# A nanobody against 7,8-dihydroneopterin aldolase

The target was 7,8-dihydroneopterin aldolase from a Cellvibrionales bacterium.

Target sequence: MNDRGETVANILIEDLAVDTVIGLCEWEKHTEQRLFFDIDMQVDISDAARGDNLEASVDYACVAQQVNDFTQAQQCLLLETLIERLLQYLLDQHPAIQDLTITIRKPLAIQAAHCAAITSSLCRA

Starting nanobody, numbered sequentially along the chain: QLQLVESGGGLVQAGGSMRLSCAASRNIHNYVMGWHRQAPGKQRELVAKIVQRFSDYADSVKGRFTISRDNTKNTVYLQMNSLKVEDTAVYYCAATEMEWRETYWGQGTQVTVSS

Backbone model:
């Protein structure tokens, strides 16, 4: 809830799987890898709830499709590059998002850790 | 079906500049737009691509070439500066729809850089 009493909600898309080419190693450039995304959105839902209006909120099925398509189109070398571009892209596409946090997990095949992960956020100014 | 028409190629002296244009037959907002080139006897290679406002370049052209687009004109540009003889190739415009991944190609335009 913001200072004006507007209704704010967190919408979470959890563990969204995307198959894409990513990474610096030669084998990675020729093989799709599965990445997992958590997309946490803080959204002003006051108008959507009042009018039962999807256009005044965020279509999270659309967000999921956009994450998939954008990630596959970018084919970034680094997760850091991907997350920075994806944050900007989703804020540009969805005006109702006030604060966006993304975590990307890349499973590790050989190391003792389950995955490498990066988390980053961007808020609307 | 998306149609692409390149223009702007020709002969230029080394060190010179040239701008290629690629006009699309419809809105390109949701396409990955790119320029590829093929020198004689070589495979076609990606030179530059643009997805939304994010551009990426082959190492051989970074700092010399700039890809841009004007969605209101459905047009993509490749500004080529500090041209080298090794930039001589046929340059192709490509468009890949992000959702369906189908790629459309232009006819190509010849760029020849003389020493």

All structures and outcomes here were computed, and none was confirmed by experiment.

## The helical face around target F70, R85 and D92

The first mutant combined H29E in CDR1 with M98F in CDR3. The binder's H29 had grazed target Q93, while M98 lay against target F70 and A73. When these swaps were introduced, the predicted complex was weaker. No reliable pose emerged, and the loss could not be assigned to either swap.

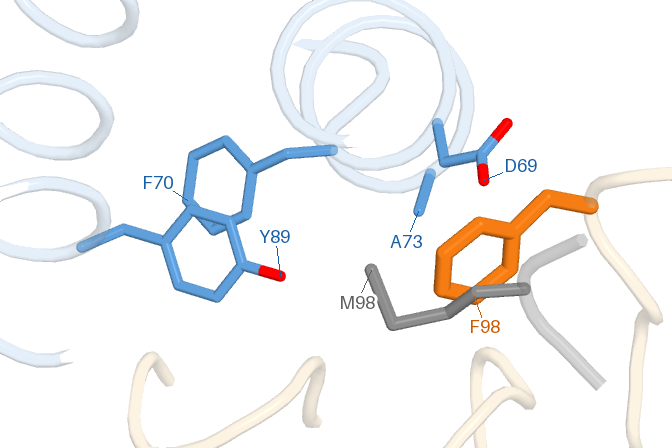
M98F beside target D69, F70, A73 and Y89, with the old side chain gray, the new one orange and the target's residues blue. Each close-up shows one of several predicted models, with close polar atoms joined by dashes; the discussion ignores those that don't recur across predictions.

R53N replaced a CDR2 arginine that formed a salt bridge with target D92. The modelled interface after this swap was plausibly less stable. The mutant could not be placed with confidence, but asparagine is short and neutral, so loss of the charge pair was the likely cause.

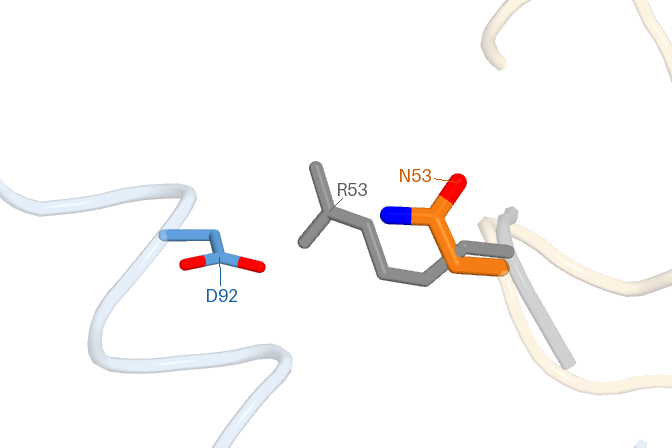
R53N shown with target D92.

Next, D56E lengthened the aspartate paired with target R85, while M98F replaced the methionine on target F70 and A73. This variant was predicted to engage the target far less strongly than the starting design did. Its pose was uncertain. Both swaps added bulk, so crowding was possible at either site.

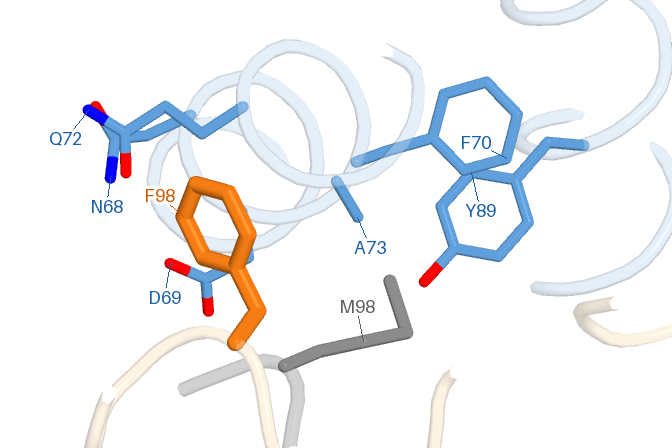
M98F laid onto the earlier design's pose, with target N68, D69, F70, Q72, A73 and Y89.

V32L and F54N changed a CDR1 valine that brushed target A73 and a CDR2 phenylalanine that rested on target F70 and R85. Following these swaps, the binder was expected to bind more weakly. There were no dependable new contacts to inspect. Losing the ring probably cost packing, although the leucine could also have contributed.

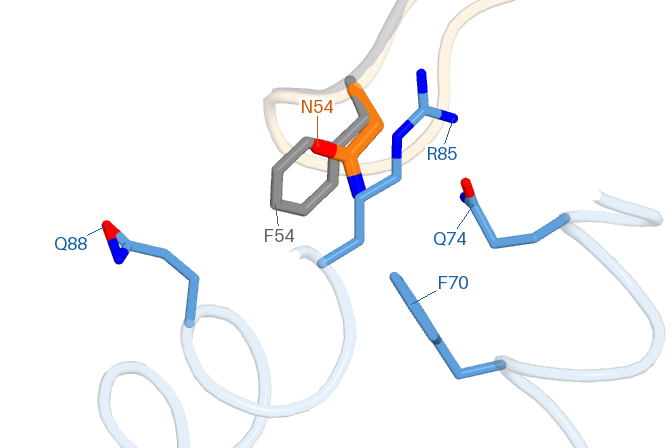
F54N superimposed on the earlier design's pose, with target F70, Q74, R85 and Q88.

R53N was then paired with S55D, altering the arginine that bridged to target D92 and a serine at the fringe of target R85. Together they seemed to diminish predicted affinity sharply, and the starting design remained the best so far. No trustworthy pose resulted. The drop exceeded that for R53N alone, suggesting that the aspartate added a penalty in this setting.

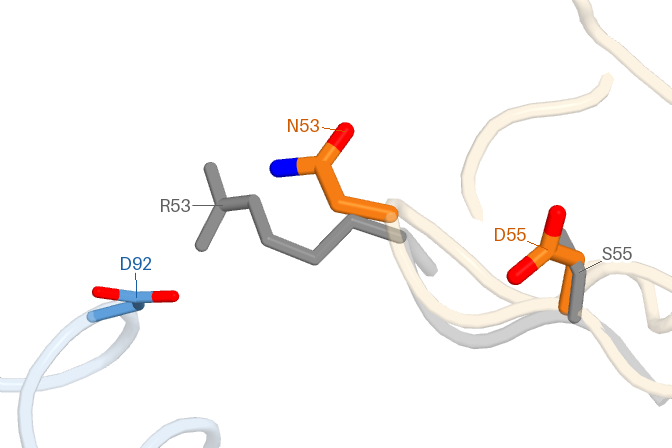
R53N and S55D laid onto the earlier design's pose, with target D92.

## The edge at target Y89 and Q93

H29E and Q52A replaced the histidine that skimmed target Q93 and the CDR2 glutamine that leaned on target Y89. With both introduced, the computed complex was tighter, and this became the best design so far. E29 made no persistent contact, while A52 still lay against Y89. A methyl group may have suited the tyrosine ring without the cost of burying a flexible amide, but neither swap was tested alone.

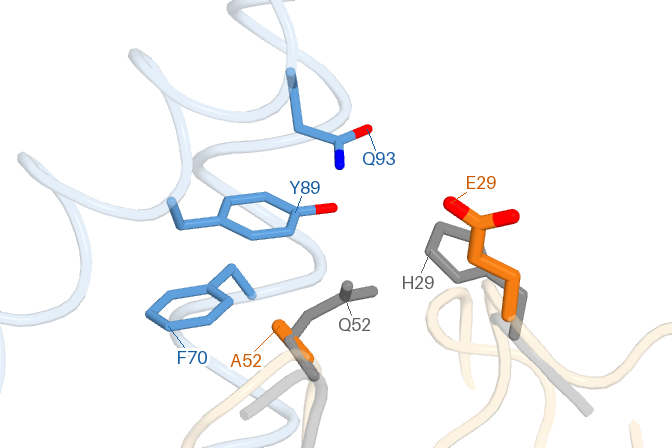
Q52A and H29E with target F70, Y89 and Q93.

## CDR2 against target F70 and R85

On that new background, F54Y added a hydroxyl to the ring now lying against target F70, R85 and Q88, and D56T removed the carboxylate paired with R85. The resulting interface was predicted to be far less stable. Without a credible pose, an awkwardly buried hydroxyl and a missing salt bridge remained equally reasonable explanations.

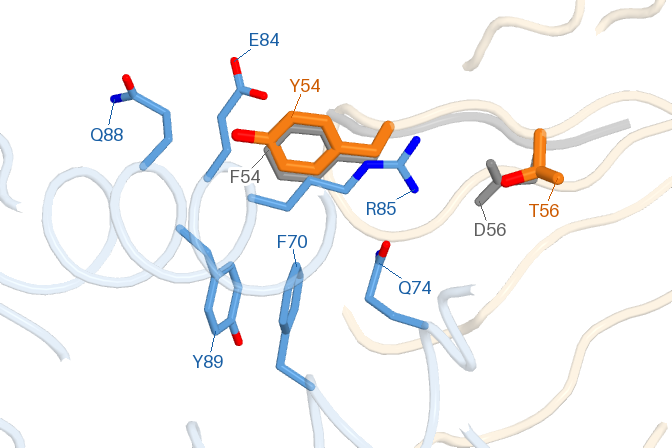
F54Y and D56T with target F70, Q74, E84, R85, Q88 and Y89.

F54N, on its own, put a small amide in place of the ring that met target F70, R85 and Q88. In the prediction, this variant engaged the target far less strongly than the best design so far. It found no convincing pose, but the single swap tied the loss to position 54, probably through the removal of a broad nonpolar surface.

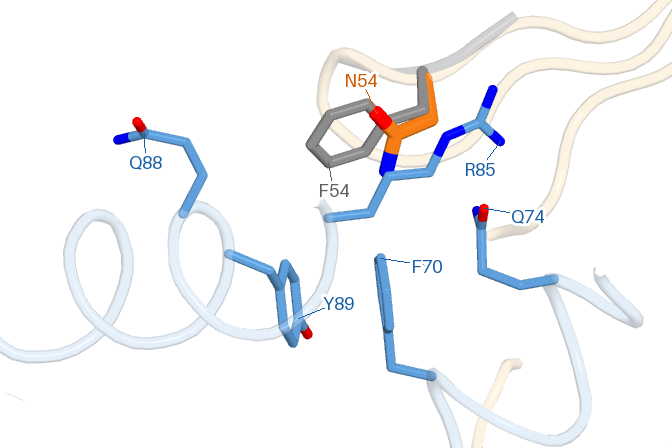
F54N overlaid on the earlier design's pose, with target F70, Q74, R85, Q88 and Y89.

F54S put a still smaller polar residue at the same contact with target F70, R85 and Q88. Following this swap, modelled binding was much weaker. The binder's placement was again unresolved. Serine presumably could neither cover the target's phenylalanine nor lie along its arginine as a flat ring could.

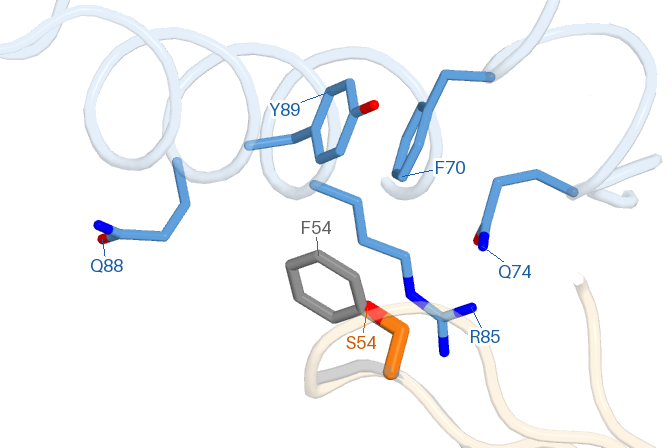
F54S set onto the earlier design's pose, with target F70, Q74, R85, Q88 and Y89.

F54I and D56R exchanged that ring for a branched hydrocarbon and reversed the charge that had paired with target R85. The combination appeared to reduce predicted affinity greatly, so F54 and D56 stayed. No firm pose was obtained. An arginine facing R85 would be expected to repel it, and isoleucine may have fitted poorly, but their effects could not be separated.

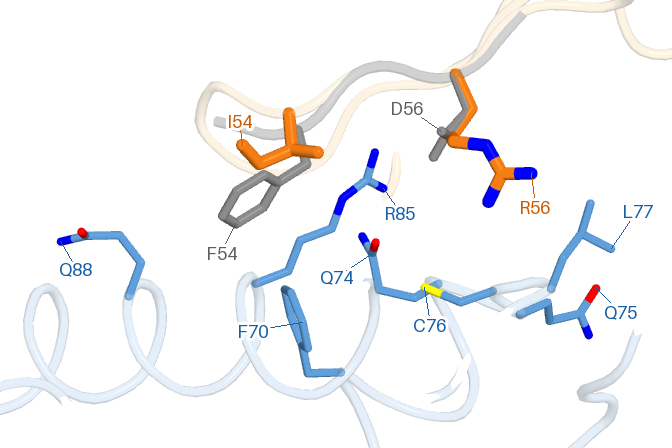
F54I and D56R laid onto the earlier design's pose, with target F70, Q74, Q75, C76, L77, R85 and Q88.

## The CDR2 loop along the helix from target R85 to D92

S55P changed the serine between the binder's F54 and D56, which had only glancing contact with target R85. When proline was introduced, the predicted complex was tighter, and the swap was carried forward. P55 itself still hardly reached R85, but the binder's V51 gained packing against target Q74. Proline restricts the backbone, so it may have held the loop in a shape that presented its neighbours better.

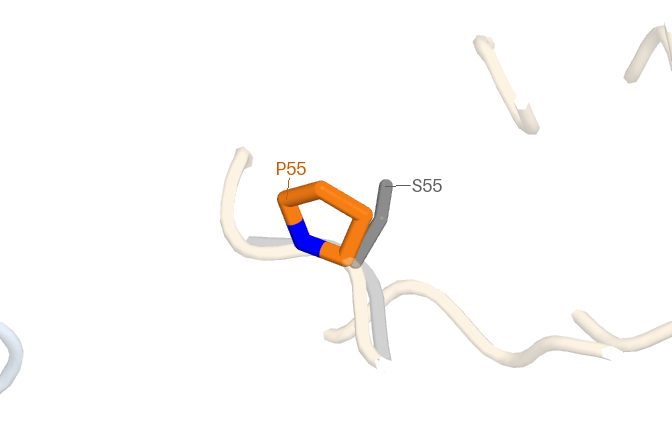
S55P, with no target residue close enough to be drawn.

R53K and W100T came next. The binder's R53 had lain along target Q88 and bridged to D92, whereas its W100, in CDR3, had no lasting target contact. The modelled interface was plausibly more stable, and both swaps joined the best design so far. K53 preserved the packing and the salt bridge, and T100 likewise made no steady contact. Lysine evidently could serve here, but the contacts did not explain the gain or show which swap produced it.

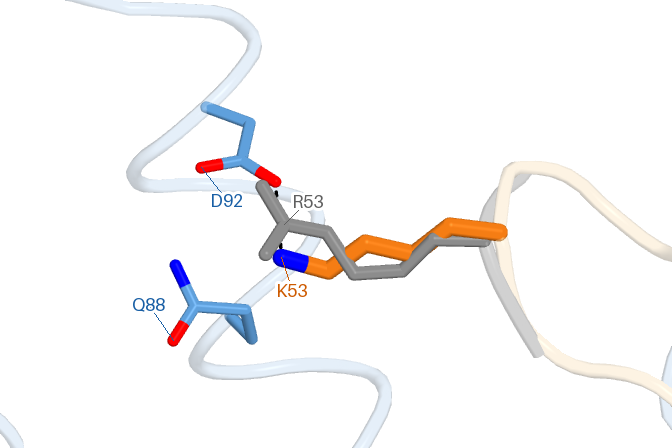
R53K with target Q88 and D92.

## Around target A73 and Q74

K49S shortened the CDR2 lysine that hydrogen-bonded to the backbone of target A73 and Q74. This variant was computed to engage the target less strongly than the best design so far. S49 merely brushed target Q75, and the binder's V51 lost its packing on Q74. Carbonyls at the end of a helix are good partners for a lysine amine, and serine was probably too short to reach them.

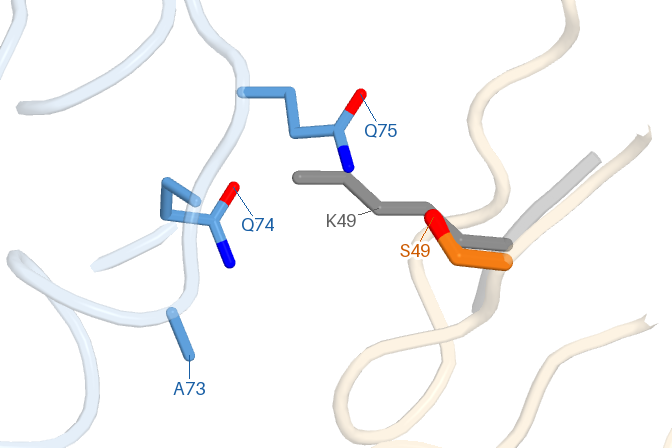
K49S with target A73, Q74 and Q75.

F54D placed a carboxylate where the ring had met target F70, R85 and Q88. Following the swap, the binder was predicted to bind more weakly. D54 hydrogen-bonded to target Q74 and still lay against R85, but no longer covered F70 or Q88, and the binder's K53 also lost its packing on Q88. The new bond and the nearby positive charge may have partly offset the missing ring, since asparagine and serine alone had cost more, albeit on an earlier background.

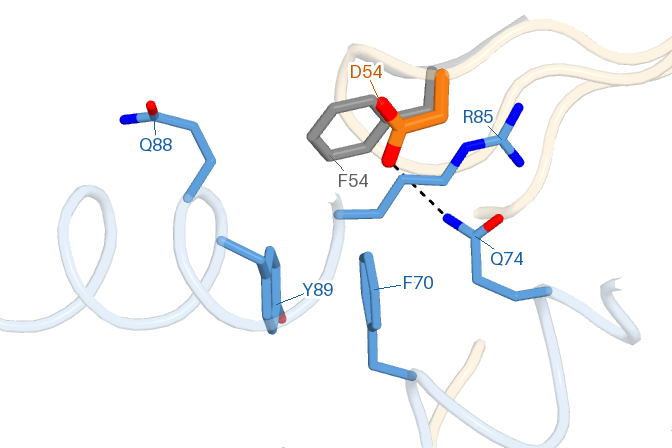
F54D with target F70, Q74, R85, Q88 and Y89.

V51T and P55E altered the valine nestled against target F70, A73 and Q74 and the proline that skirted target R85. The pair seemed to diminish modelled affinity severely and was not kept. The pose could not be established. A hydroxyl in a largely nonpolar contact and a more flexible loop were both plausible causes.

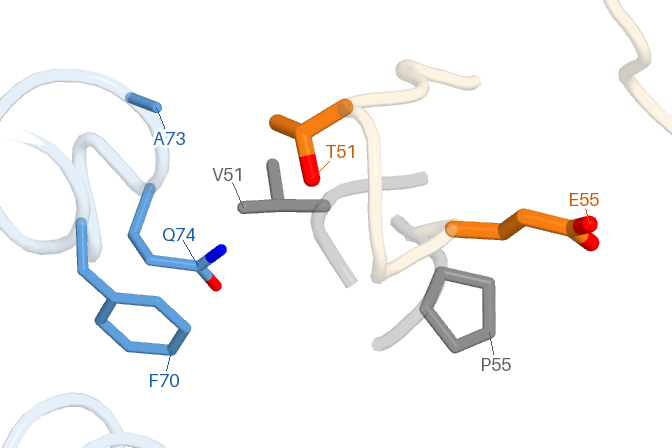
V51T and P55E with target F70, A73 and Q74.

## CDR3 at target D69 to A73, and the CDR2 lysines

M98I replaced the methionine that by now stretched across target D69, F70 and A73. With isoleucine there, the predicted complex was weaker. I98 retained only the packing on D69. Being hydrophobic was apparently not enough, as the shorter, branched side chain seemed unable to follow the helix surface as methionine had.

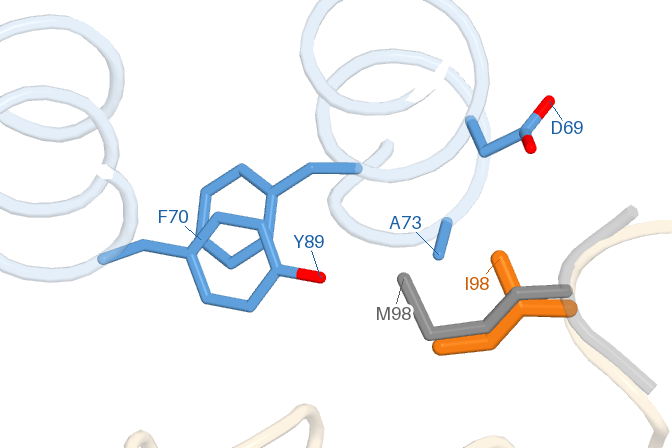
M98I with target D69, F70, A73 and Y89.

K53D reversed the charge of the lysine that lay on target Q88 and paired with D92, while R101H replaced an arginine hydrogen-bonded to target Q72. After these swaps the computed interface was plausibly less stable. D53 sat close to the like charge of D92, and H101 scarcely reached Q72. Repulsion and the lost hydrogen bond could each have contributed.

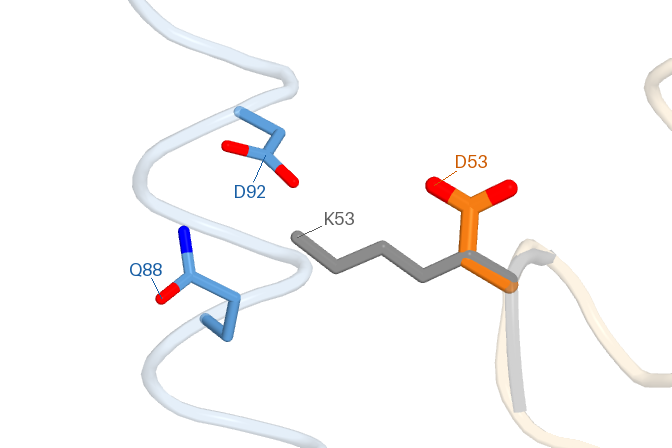
K53D with target Q88 and D92.

K53G and M98F removed the side chain contacting target Q88 and D92 and put a ring in place of the methionine on target D69, F70 and A73. This variant was expected to engage the target far less strongly than the best design so far. G53 held no stable contact, and F98 only grazed target D69 and Y89. Nearby, the binder's V51 left target F70 and gained a backbone hydrogen bond to Q74, while its A52 settled against F70. That rearrangement apparently did not make up for the lost salt bridge and packing.

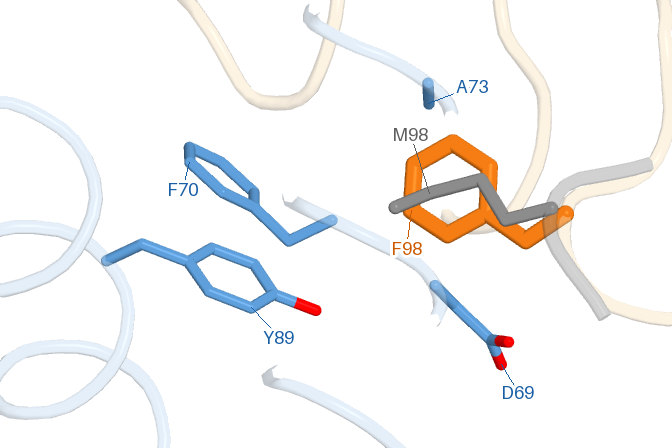
M98F with target D69, F70, A73 and Y89.

K49S and R101L replaced the lysine bonded to the backbone of target A73 and Q74 and the arginine bonded to target Q72. Following these swaps, predicted binding was far weaker. The pose shifted: S49 hydrogen-bonded to target W27 and the backbone of Q111, also resting against Q111, and L101 lay on target F36, P107 and L108. Meanwhile, the binder's V51 lost target A73 and its M98 lost target D69. The original polar contacts may have helped to position the nanobody, and the new ones seemed a poor substitute.

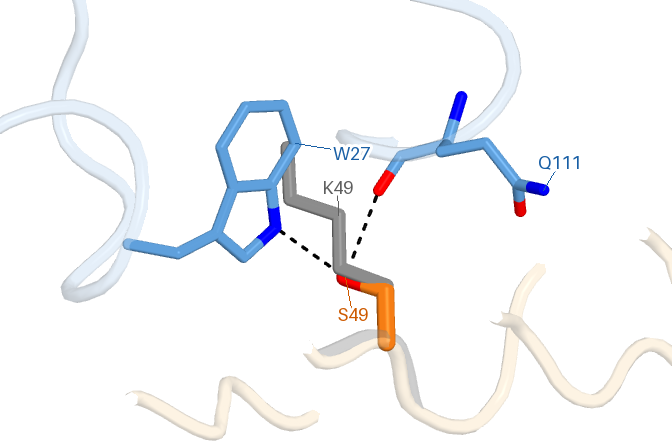
K49S with target W27 and Q111, the old binder laid onto the new pose.

## The interface as a whole

The best design overall carried H29E, Q52A, R53K, S55P and W100T. Its predicted binding was far better than that of the starting design, and its interface was modelled with moderate confidence.

Final sequence: QLQLVESGGGLVQAGGSMRLSCAASRNIENYVMGWHRQAPGKQRELVAKIVAKFPDYADSVKGRFTISRDNTKNTVYLQMNSLKVEDTAVYYCAATEMETRETYWGQGTQVTVSS

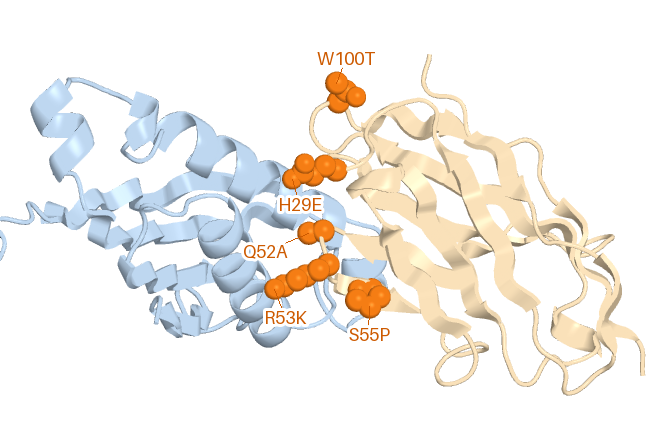
The whole final complex, with the target pale blue, the binder pale orange and the side chains that differ from the start as orange spheres.

The predictions favored a binder that covered the helical patch around target F70 with well-fitted nonpolar side chains. The clearest cases were phenylalanine at binder position 54 and a flexible methionine at 98, with valine at 51 alongside. Proline at 55 helped, probably by shaping CDR2. A small alanine at 52 sat against target Y89, although its benefit was never separated from that of H29E.

Around that patch, the favored design supplied complementary polar groups: lysine at 49 for the backbone of target A73 and Q74, a positive side chain at 53 for target D92, aspartate at 56 for target R85, and arginine at 101 for target Q72. Single swaps supported the roles of 49 and 53, whereas the evidence for 51, 56 and 101 came only from paired swaps.

The predictions argued against small polar residues at binder position 54, a neutral or acidic residue at 53, a short side chain at 49 and isoleucine at 98. Phenylalanine at 98 and every replacement of D56 also appeared only in mutants predicted to bind more weakly, though always together with another swap.